# Shaping a minibinder against an invasion associated locus B family protein

The starting design is a 72-residue minibinder with two strands and two helices, and the modelling finds no reliable way to seat it on its target, an invasion associated locus B family protein from Hyphomicrobiales. Every structure and every effect on binding described here comes from calculation, not from measurement.

Target sequence: MIPRAILLLAPALALQTTAVPAKDGLSWGVRQDADGIVVAYEVPQTDDQRLFFSCDFASKSLTVRVPFFKEGMKDNAPTTAKLSSSGGQADLPMKLISDEMGNHFEATTTLTPALQAVLRKGQSLTLRVEGETQSFPLAGGQKGFAMMAQRCGG

Starting binder: GPSSITVKLFIYDPRKGTPESKTLPVDFGHFEEYYNYIAEVYRQSRSRHKRAMLAKLLARLEREYEKWLRSQ

In silico complex, binder last:
Amino acid sequence: MIPRAILLLAPALALQTTAVPAKDGLSWGVRQDADGIVVAYEVPQTDDQRLFFSCDFASKSLTVRVPFFKEGMKDNAPTTAKLSSSGGQADLPMKLISDEMGNHFEATTTLTPALQAVLRKGQSLTLRVEGETQSFPLAGGQKGFAMMAQRCGG
Amino acid sequence: GPSSITVKLFIYDPRKGTPESKTLPVDFGHFEEYYNYIAEVYRQSRSRHKRAMLAKLLARLEREYEKWLRSQ
């Protein structure tokens, strides 16, 4: 099957883009439909997503993704990421999803009270995984994480 | 040798905002169509990491197609 429909660059109707200015065009985006909500630190309306949270409302399953590239890592290799902020810290067991198209760590978990505190409090969010550390401003993301907590936090 | 290579692509749909993995059977009898489609995904990507992986994929597809042509 040739996915010709994918070649149609449909107008991106991001129903709500929170455009808090950040370096290099990055900001927190929030997207919600009947089935779930996505909160991602990204260049709006592009595939450049640096940290991605998705919650399915029915199951309350939270998917967390972070891009990662390092030669020699095997698909499905387990790791643990640590998210921290002034609200505390949370460990995320993750797996490397590696194929011809890209590498990212992915966690499947739930939106626990500890994780909610990490995502809602403070000025920055720090992610540490495989010896690498990244920091993300929390400005512009709090509304999205509050919306996610309302439907997926219990 | 084989007349196709199965490829997984991350397809970003701005309406959904969630990238999805899609599987393409790259058929060497229709190689140009598949190659051009994947090259377009590469061209439109803003992700440095994803572009690096797609460049490697495109190079591998070229090599495998050339091998298949020589075996005909």

Each variant is made from, and compared with, the best design so far, called the template. All swaps are in the binder.

## The binder's helices and loops

Ser47Asp, in the loop before helix 2, lowers predicted affinity. It adds a negative charge, but neither design has a dependable placement, so contacts cannot explain the loss.

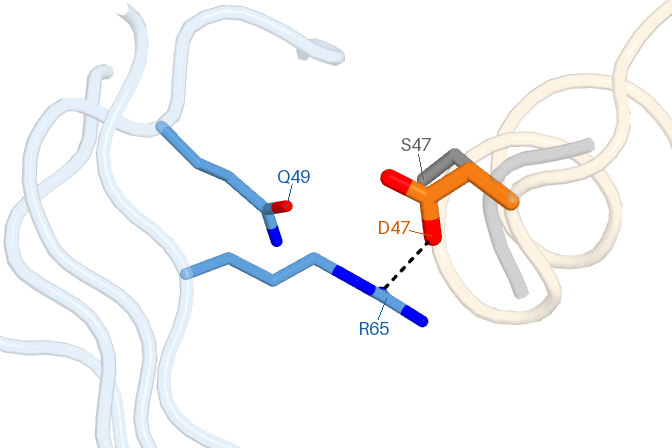
Ser47Asp near target Gln49 and Arg65, with the earlier binder overlaid on the new pose, the old side chain gray, the new one orange and target residues blue. The close-ups each come from a single predicted structure, whose polar contacts are dashed; the discussion ignores those that don't recur across predictions.

Arg15Lys/Tyr37Leu/Lys50Gln gives a predicted loss. These swaps exchange one positive loop residue for another, remove a ring from helix 1 and remove a charge from helix 2. The placement remains uncertain, and their effects cannot be separated.

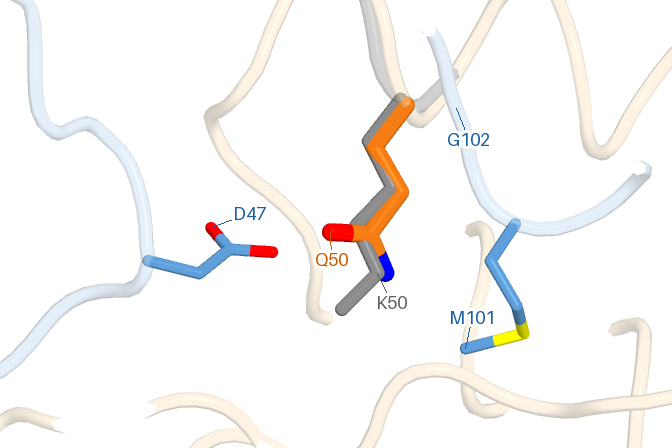
Lys50Gln beside target Asp47, Met101 and Gly102, with the earlier binder overlaid on the new pose.

With Met53Asn, in helix 2, predicted affinity rises sharply. The binder now settles into a defined pose, in which Asn53 rests against target Met101 and hydrogen-bonds to its backbone. A short amide can make this bond where methionine offers mainly hydrophobic surface, which may help to locate the helix. This variant becomes the template.

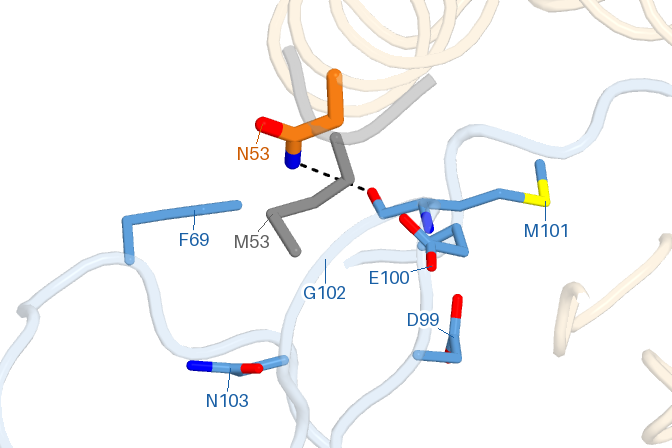
Met53Asn with target Phe69 and the stretch from Asp99 to Asn103.

## The strands and the start of helix 2

Lys8Ser/Tyr12Ile/Pro19Val brings a large predicted loss. In the template's strand 1, Lys8 lies against target Asp99 and shares a backbone hydrogen bond with target Glu100, while Tyr12 covers target Gln45, Thr46, Asp47 and Gln49. Pro19, in strand 2, meets target Phe52 and Arg65. The variant has no reliable pose, perhaps because several supports change at once.

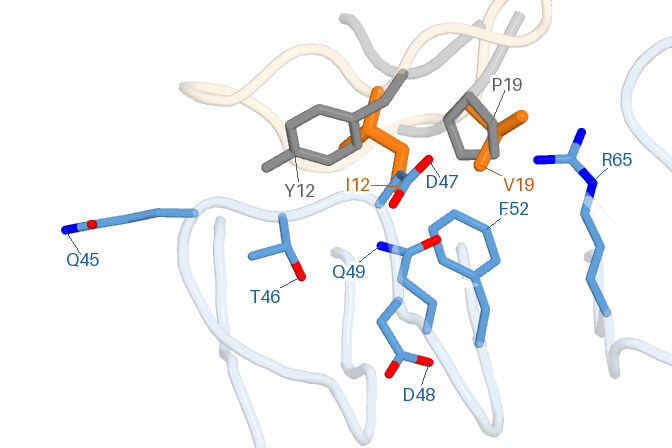
Tyr12Ile and Pro19Val with target residues Gln45 to Gln49, Phe52 and Arg65.

Lys50Val makes predicted affinity fall steeply. Lys50 both touches target Met101 and hydrogen-bonds to the backbone of target Asp47. Valine keeps the methionine contact, but its side chain cannot form the bond, and binder Val41 also loses touch with Met101. In this setting, the lysine seems useful as a link between two target loops.

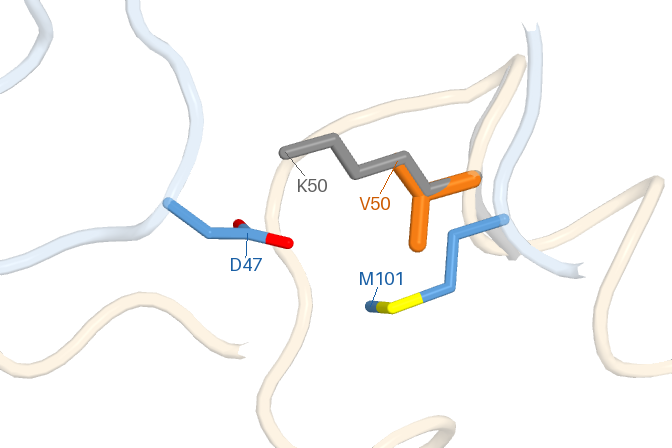
Lys50Val with target Asp47 and Met101.

Ser47Val leaves predicted affinity about level. Serine only grazes target Asp47 and Asp48, whereas valine sits against both. Binder Lys50 gains a salt bridge to target Asp47, and binder Pro19 reaches target Gln49. Added contacts need not add up to a gain, and the template keeps its serine.

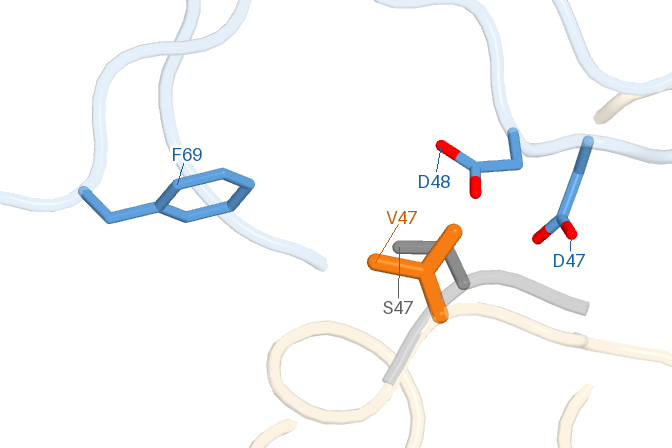
Ser47Val with target Asp47, Asp48 and Phe69.

## Binder position 53 and the target's Met101 loop

After Asn53Tyr, predicted affinity is essentially unchanged. Tyrosine gives up the contact and hydrogen bond with target Met101 and leans on target Asp99 and Glu100. The pose shifts: binder Lys8 loses its Asp99 contact and its backbone bond to Glu100, and binder Val7 leaves Glu100. In exchange, binder Lys8 and Phe10 settle against Glu100, and Phe10 also meets target Asp47. The new arrangement apparently makes up for the old one, but Asn53 stays.

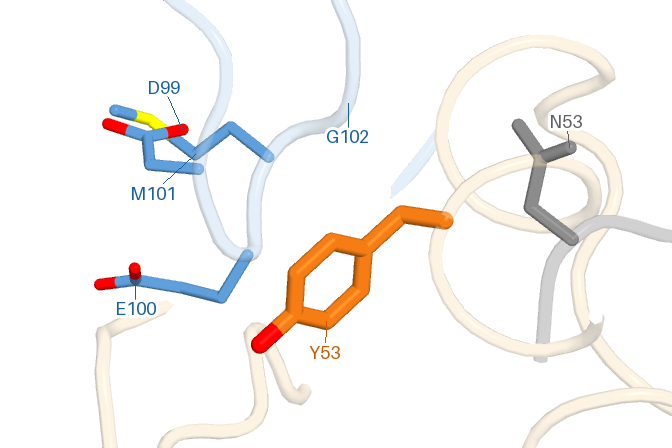
Asn53Tyr beside target residues Asp99 to Gly102.

Asn53Gln produces a large predicted loss. Glutamine has the same amide that asparagine presents to the backbone of target Met101, yet the binder can no longer be placed with confidence. The extra methylene may put that amide out of position without supplying the alternative surface of a tyrosine ring.

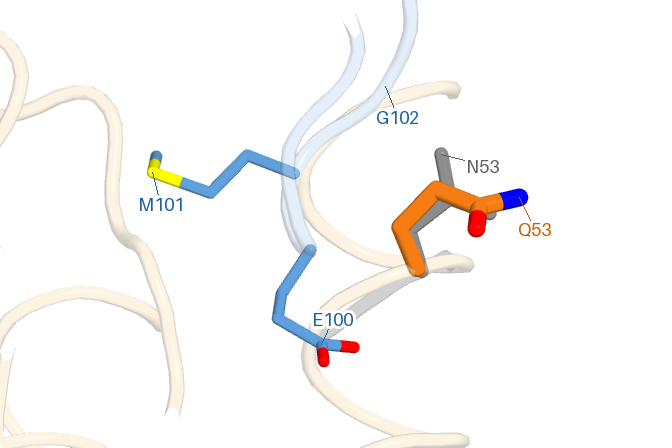
Asn53Gln overlaid on the earlier pose, beside target Glu100, Met101 and Gly102.

For Val7Lys/Lys8His/Asn53Trp, predicted affinity falls a long way. In the template, Val7 touches target Glu100, Lys8 engages target Asp99 and Glu100, and Asn53 holds target Met101. All three swaps thus face one target loop, and no trustworthy pose survives. Tryptophan cannot be singled out, especially as another aromatic residue is tolerated there.

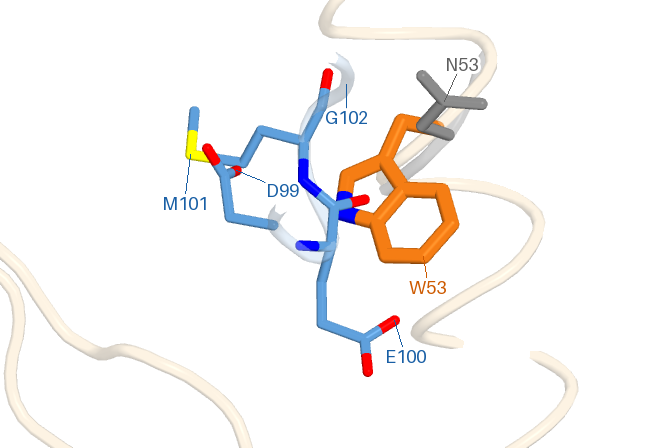
Asn53Trp overlaid on the earlier pose, beside target residues Asp99 to Gly102.

## The binder's strands and the loop between them

Pro14Arg/Thr18Ile/Leu54Ile makes no clear difference to predicted affinity. Loop residue Pro14 has no lasting target contact, and arginine merely brushes target Gln45. The isoleucines keep the existing partners, target Phe52 for position 18 in strand 2 and target Met101 for position 54 in helix 2. The set is tolerated but not carried forward.

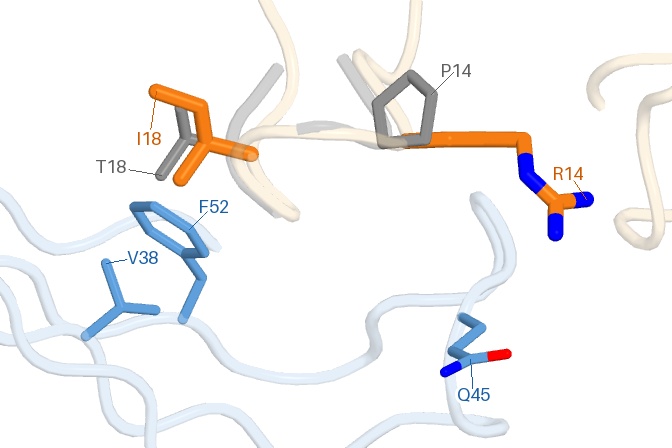
Thr18Ile and Pro14Arg with target Val38, Gln45 and Phe52.

Lys8Met/Phe10Leu/Lys50Met leads to a heavy predicted loss, and the pose becomes uncertain. The swaps remove a positive charge beside target Asp99, the strand 1 ring that lies against target Arg65 and His104, and the amine that bonds to the backbone of target Asp47. Any of these could matter, since the replacements offer only aliphatic bulk.

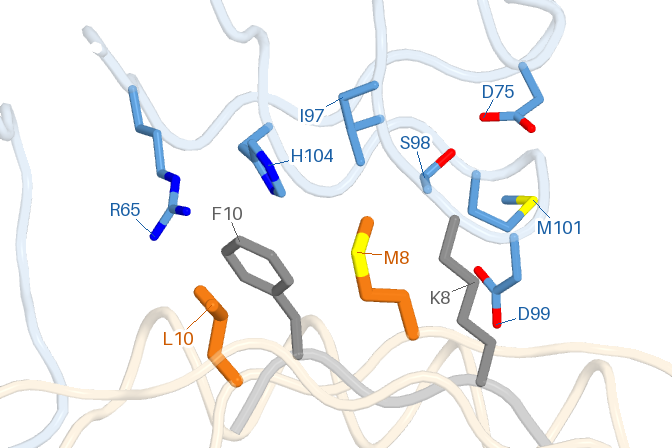
Lys8Met and Phe10Leu among target residues including Arg65, Asp75, Asp99 and His104.

Pro19Phe yields a predicted gain. Proline contacts target Phe52 and Arg65, whereas phenylalanine lies against target Asp47 and Gln49, and binder Phe10 picks up target Asp99. The broad ring may cover this polar loop well, and removing proline may also ease the strand's backbone. Phe19 joins Asn53 in the template.

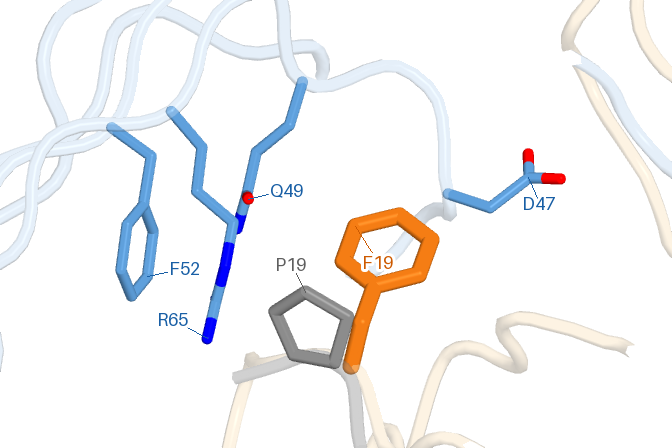
Pro19Phe with target Asp47, Gln49, Phe52 and Arg65.

## Binder position 50 and its neighbours

With Lys50Phe, predicted affinity falls. The ring touches target Asp47 and Met101 but cannot make lysine's hydrogen bond. Binder Leu9 gains target Glu100, and binder Tyr12 bonds to the backbone of target Thr46. Meanwhile binder Phe10 trades target Asp99 for Met101, which binder Val41 no longer reaches. The new contacts seem not to repay those lost.

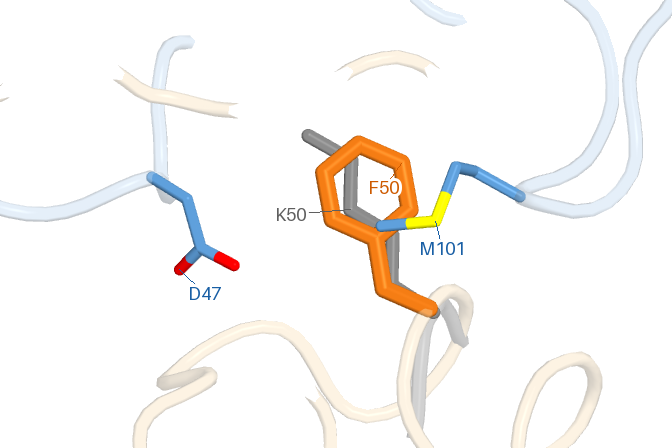
Lys50Phe with target Asp47 and Met101.

Ser21Thr/Thr23Glu/Lys50Val causes a large predicted loss. Positions 21 and 23, in strand 2, make no persistent target contact before or after. Val50 only skims target Asp47, without lysine's hydrogen bond or its contact with target Met101, and binder Asn53 loses its bond to the Met101 backbone. Binder Phe10 again moves from target Asp99 to Met101, Tyr12 bonds to target Thr46, and Ser47 closes on target Asp47. Lys50Val is the likeliest cause, given its earlier loss as a single swap.

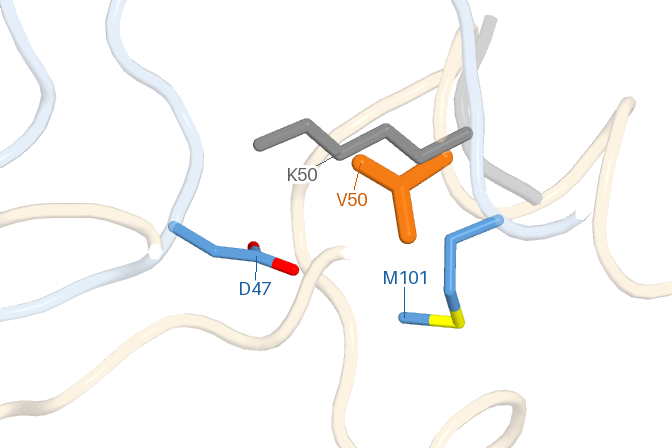
Lys50Val beside target Asp47 and Met101, with the earlier binder overlaid on the new pose.

Val41Ile/Ser47Val/Lys50Val raises predicted affinity. Val47 fits against target Asp47, Asp48 and Phe69, where serine only grazed Asp47. Val50 gives up the hydrogen bond but now touches target Phe69 as well as Met101, while Ile41, in helix 1, has less contact with Met101 than valine had. Along strand 1, Lys8 gains a salt bridge to target Asp75, Leu9 meets target Glu100, and Tyr12 bonds to the backbone of target Thr46.

On an earlier template, Ser47Val alone is neutral and Lys50Val alone is very costly. Together, the valines may form a hydrophobic patch for target Phe69 that compensates for the missing lysine, although a contribution from Ile41 cannot be excluded. All three swaps enter the template.

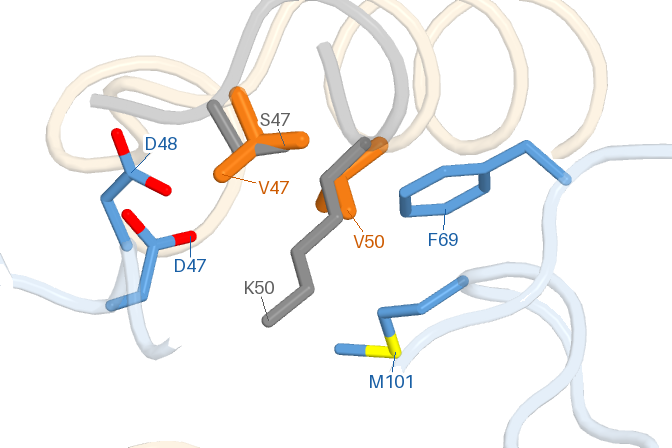
Lys50Val and Ser47Val with target Asp47, Asp48, Phe69 and Met101.

## Around target Arg65, Asp47 and Phe69

Phe10Val results in a predicted loss. Phenylalanine spans target Arg65 and His104, while valine touches target Asp99 instead. Binder Phe19 gains Arg65, but binder Val50 loses target Phe69. The flat groups of arginine and histidine often pair well with an aromatic ring, and valine is probably too short to stand in for one.

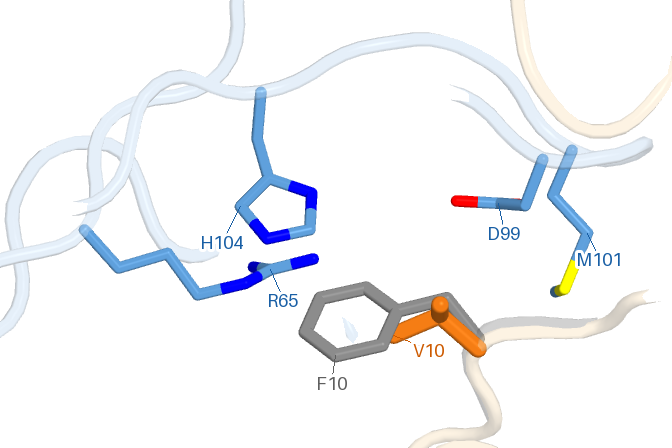
Phe10Val with target Arg65, Asp99, Met101 and His104.

With Ser45Thr, predicted affinity holds steady. Both loop residues carry a hydroxyl and both hydrogen-bond to target Asp47, which probably explains the tolerance, even though binder Arg46 loses contact with target Val43. The template retains Ser45.

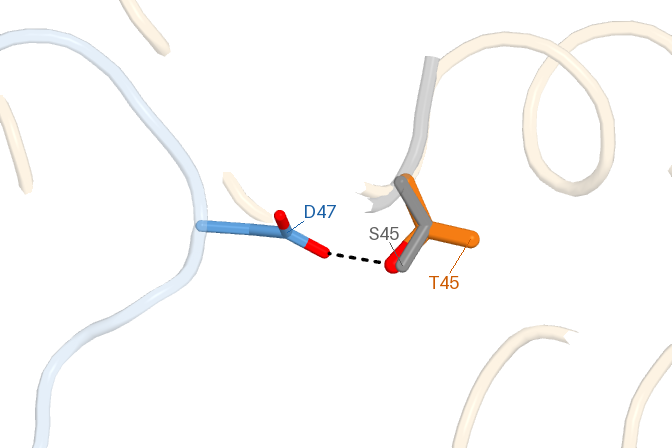
Ser45Thr beside target Asp47.

His49Asn, in helix 2, gives neither a clear predicted gain nor a loss. Either side chain rests on target Phe69, so a ring seems unnecessary here. The salt bridge from binder Lys8 to target Asp75 disappears at no evident cost. His49 is kept.

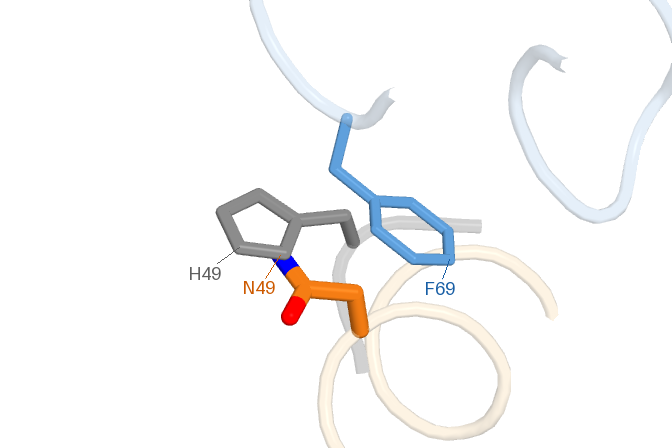
His49Asn beside target Phe69.

Thr18Ile/Phe19Ser/Asn53Leu sends predicted affinity sharply down and leaves the binder without a settled pose. In the template, Thr18 touches target Phe52 and hydrogen-bonds to target Arg65, Phe19 covers target Asp47 and Gln49, and Asn53 bonds to the backbone of target Met101. Removing the hydroxyl, ring and amide together plausibly undermines separate parts of the interface, but each swap's share is unknown.

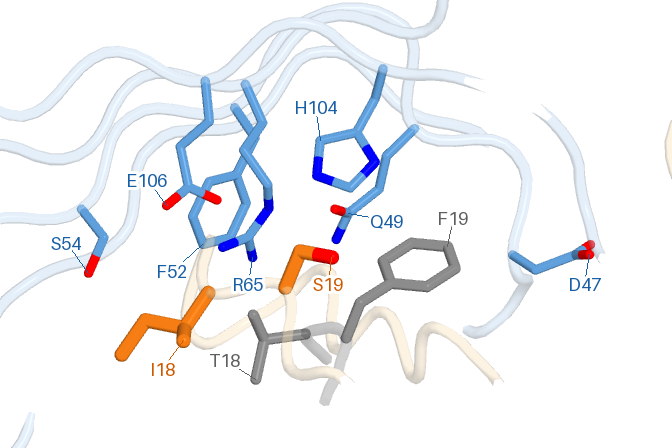
Phe19Ser and Thr18Ile overlaid on the earlier pose, with target residues including Asp47, Gln49, Phe52 and Arg65.

## The interface as a whole

The best design carries Pro19Phe/Val41Ile/Ser47Val/Lys50Val/Met53Asn. It shows a large predicted gain over the start, and its interface is modelled with confidence.

Final binder: GPSSITVKLFIYDPRKGTFESKTLPVDFGHFEEYYNYIAEIYRQSRVRHVRANLAKLLARLEREYEKWLRSQ

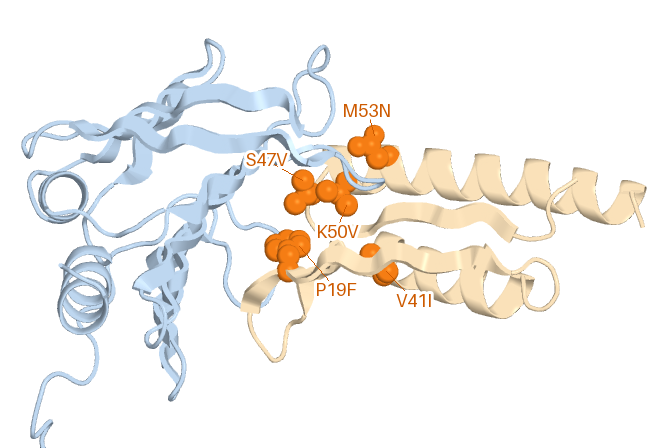
The final complex, with the target pale blue, the binder pale orange and side chains that differ from the start as orange spheres.

The predictions favor a binder that engages both the target loop around Asp47 and the one around Met101, together with target Arg65, His104 and Phe69. At the Met101 loop, they favor a short amide at binder position 53 that bonds to the backbone, with tyrosine tolerated in a shifted pose. Binder Leu9 and Leu54 also flank Met101, while target Glu100 is met by binder Val7, Leu57, the Lys8 backbone and a salt bridge from Arg60. These supporting positions are not tested singly.

On the binder's strands, aromatic rings are favored at position 10, against target Arg65 and His104, and at position 19, against target Asp47 and Gln49, with Tyr12 lying along that same loop. Binder position 45 accepts either serine or threonine. Position 50 does well as a hydrogen-bonding lysine, and better as a valine facing target Phe69 when Val47 and Ile41 come with it.

The predictions argue against methionine or glutamine at binder position 53, aspartate at 47, shrinking Phe10 to valine, and making Lys50 hydrophobic without accompanying changes around it.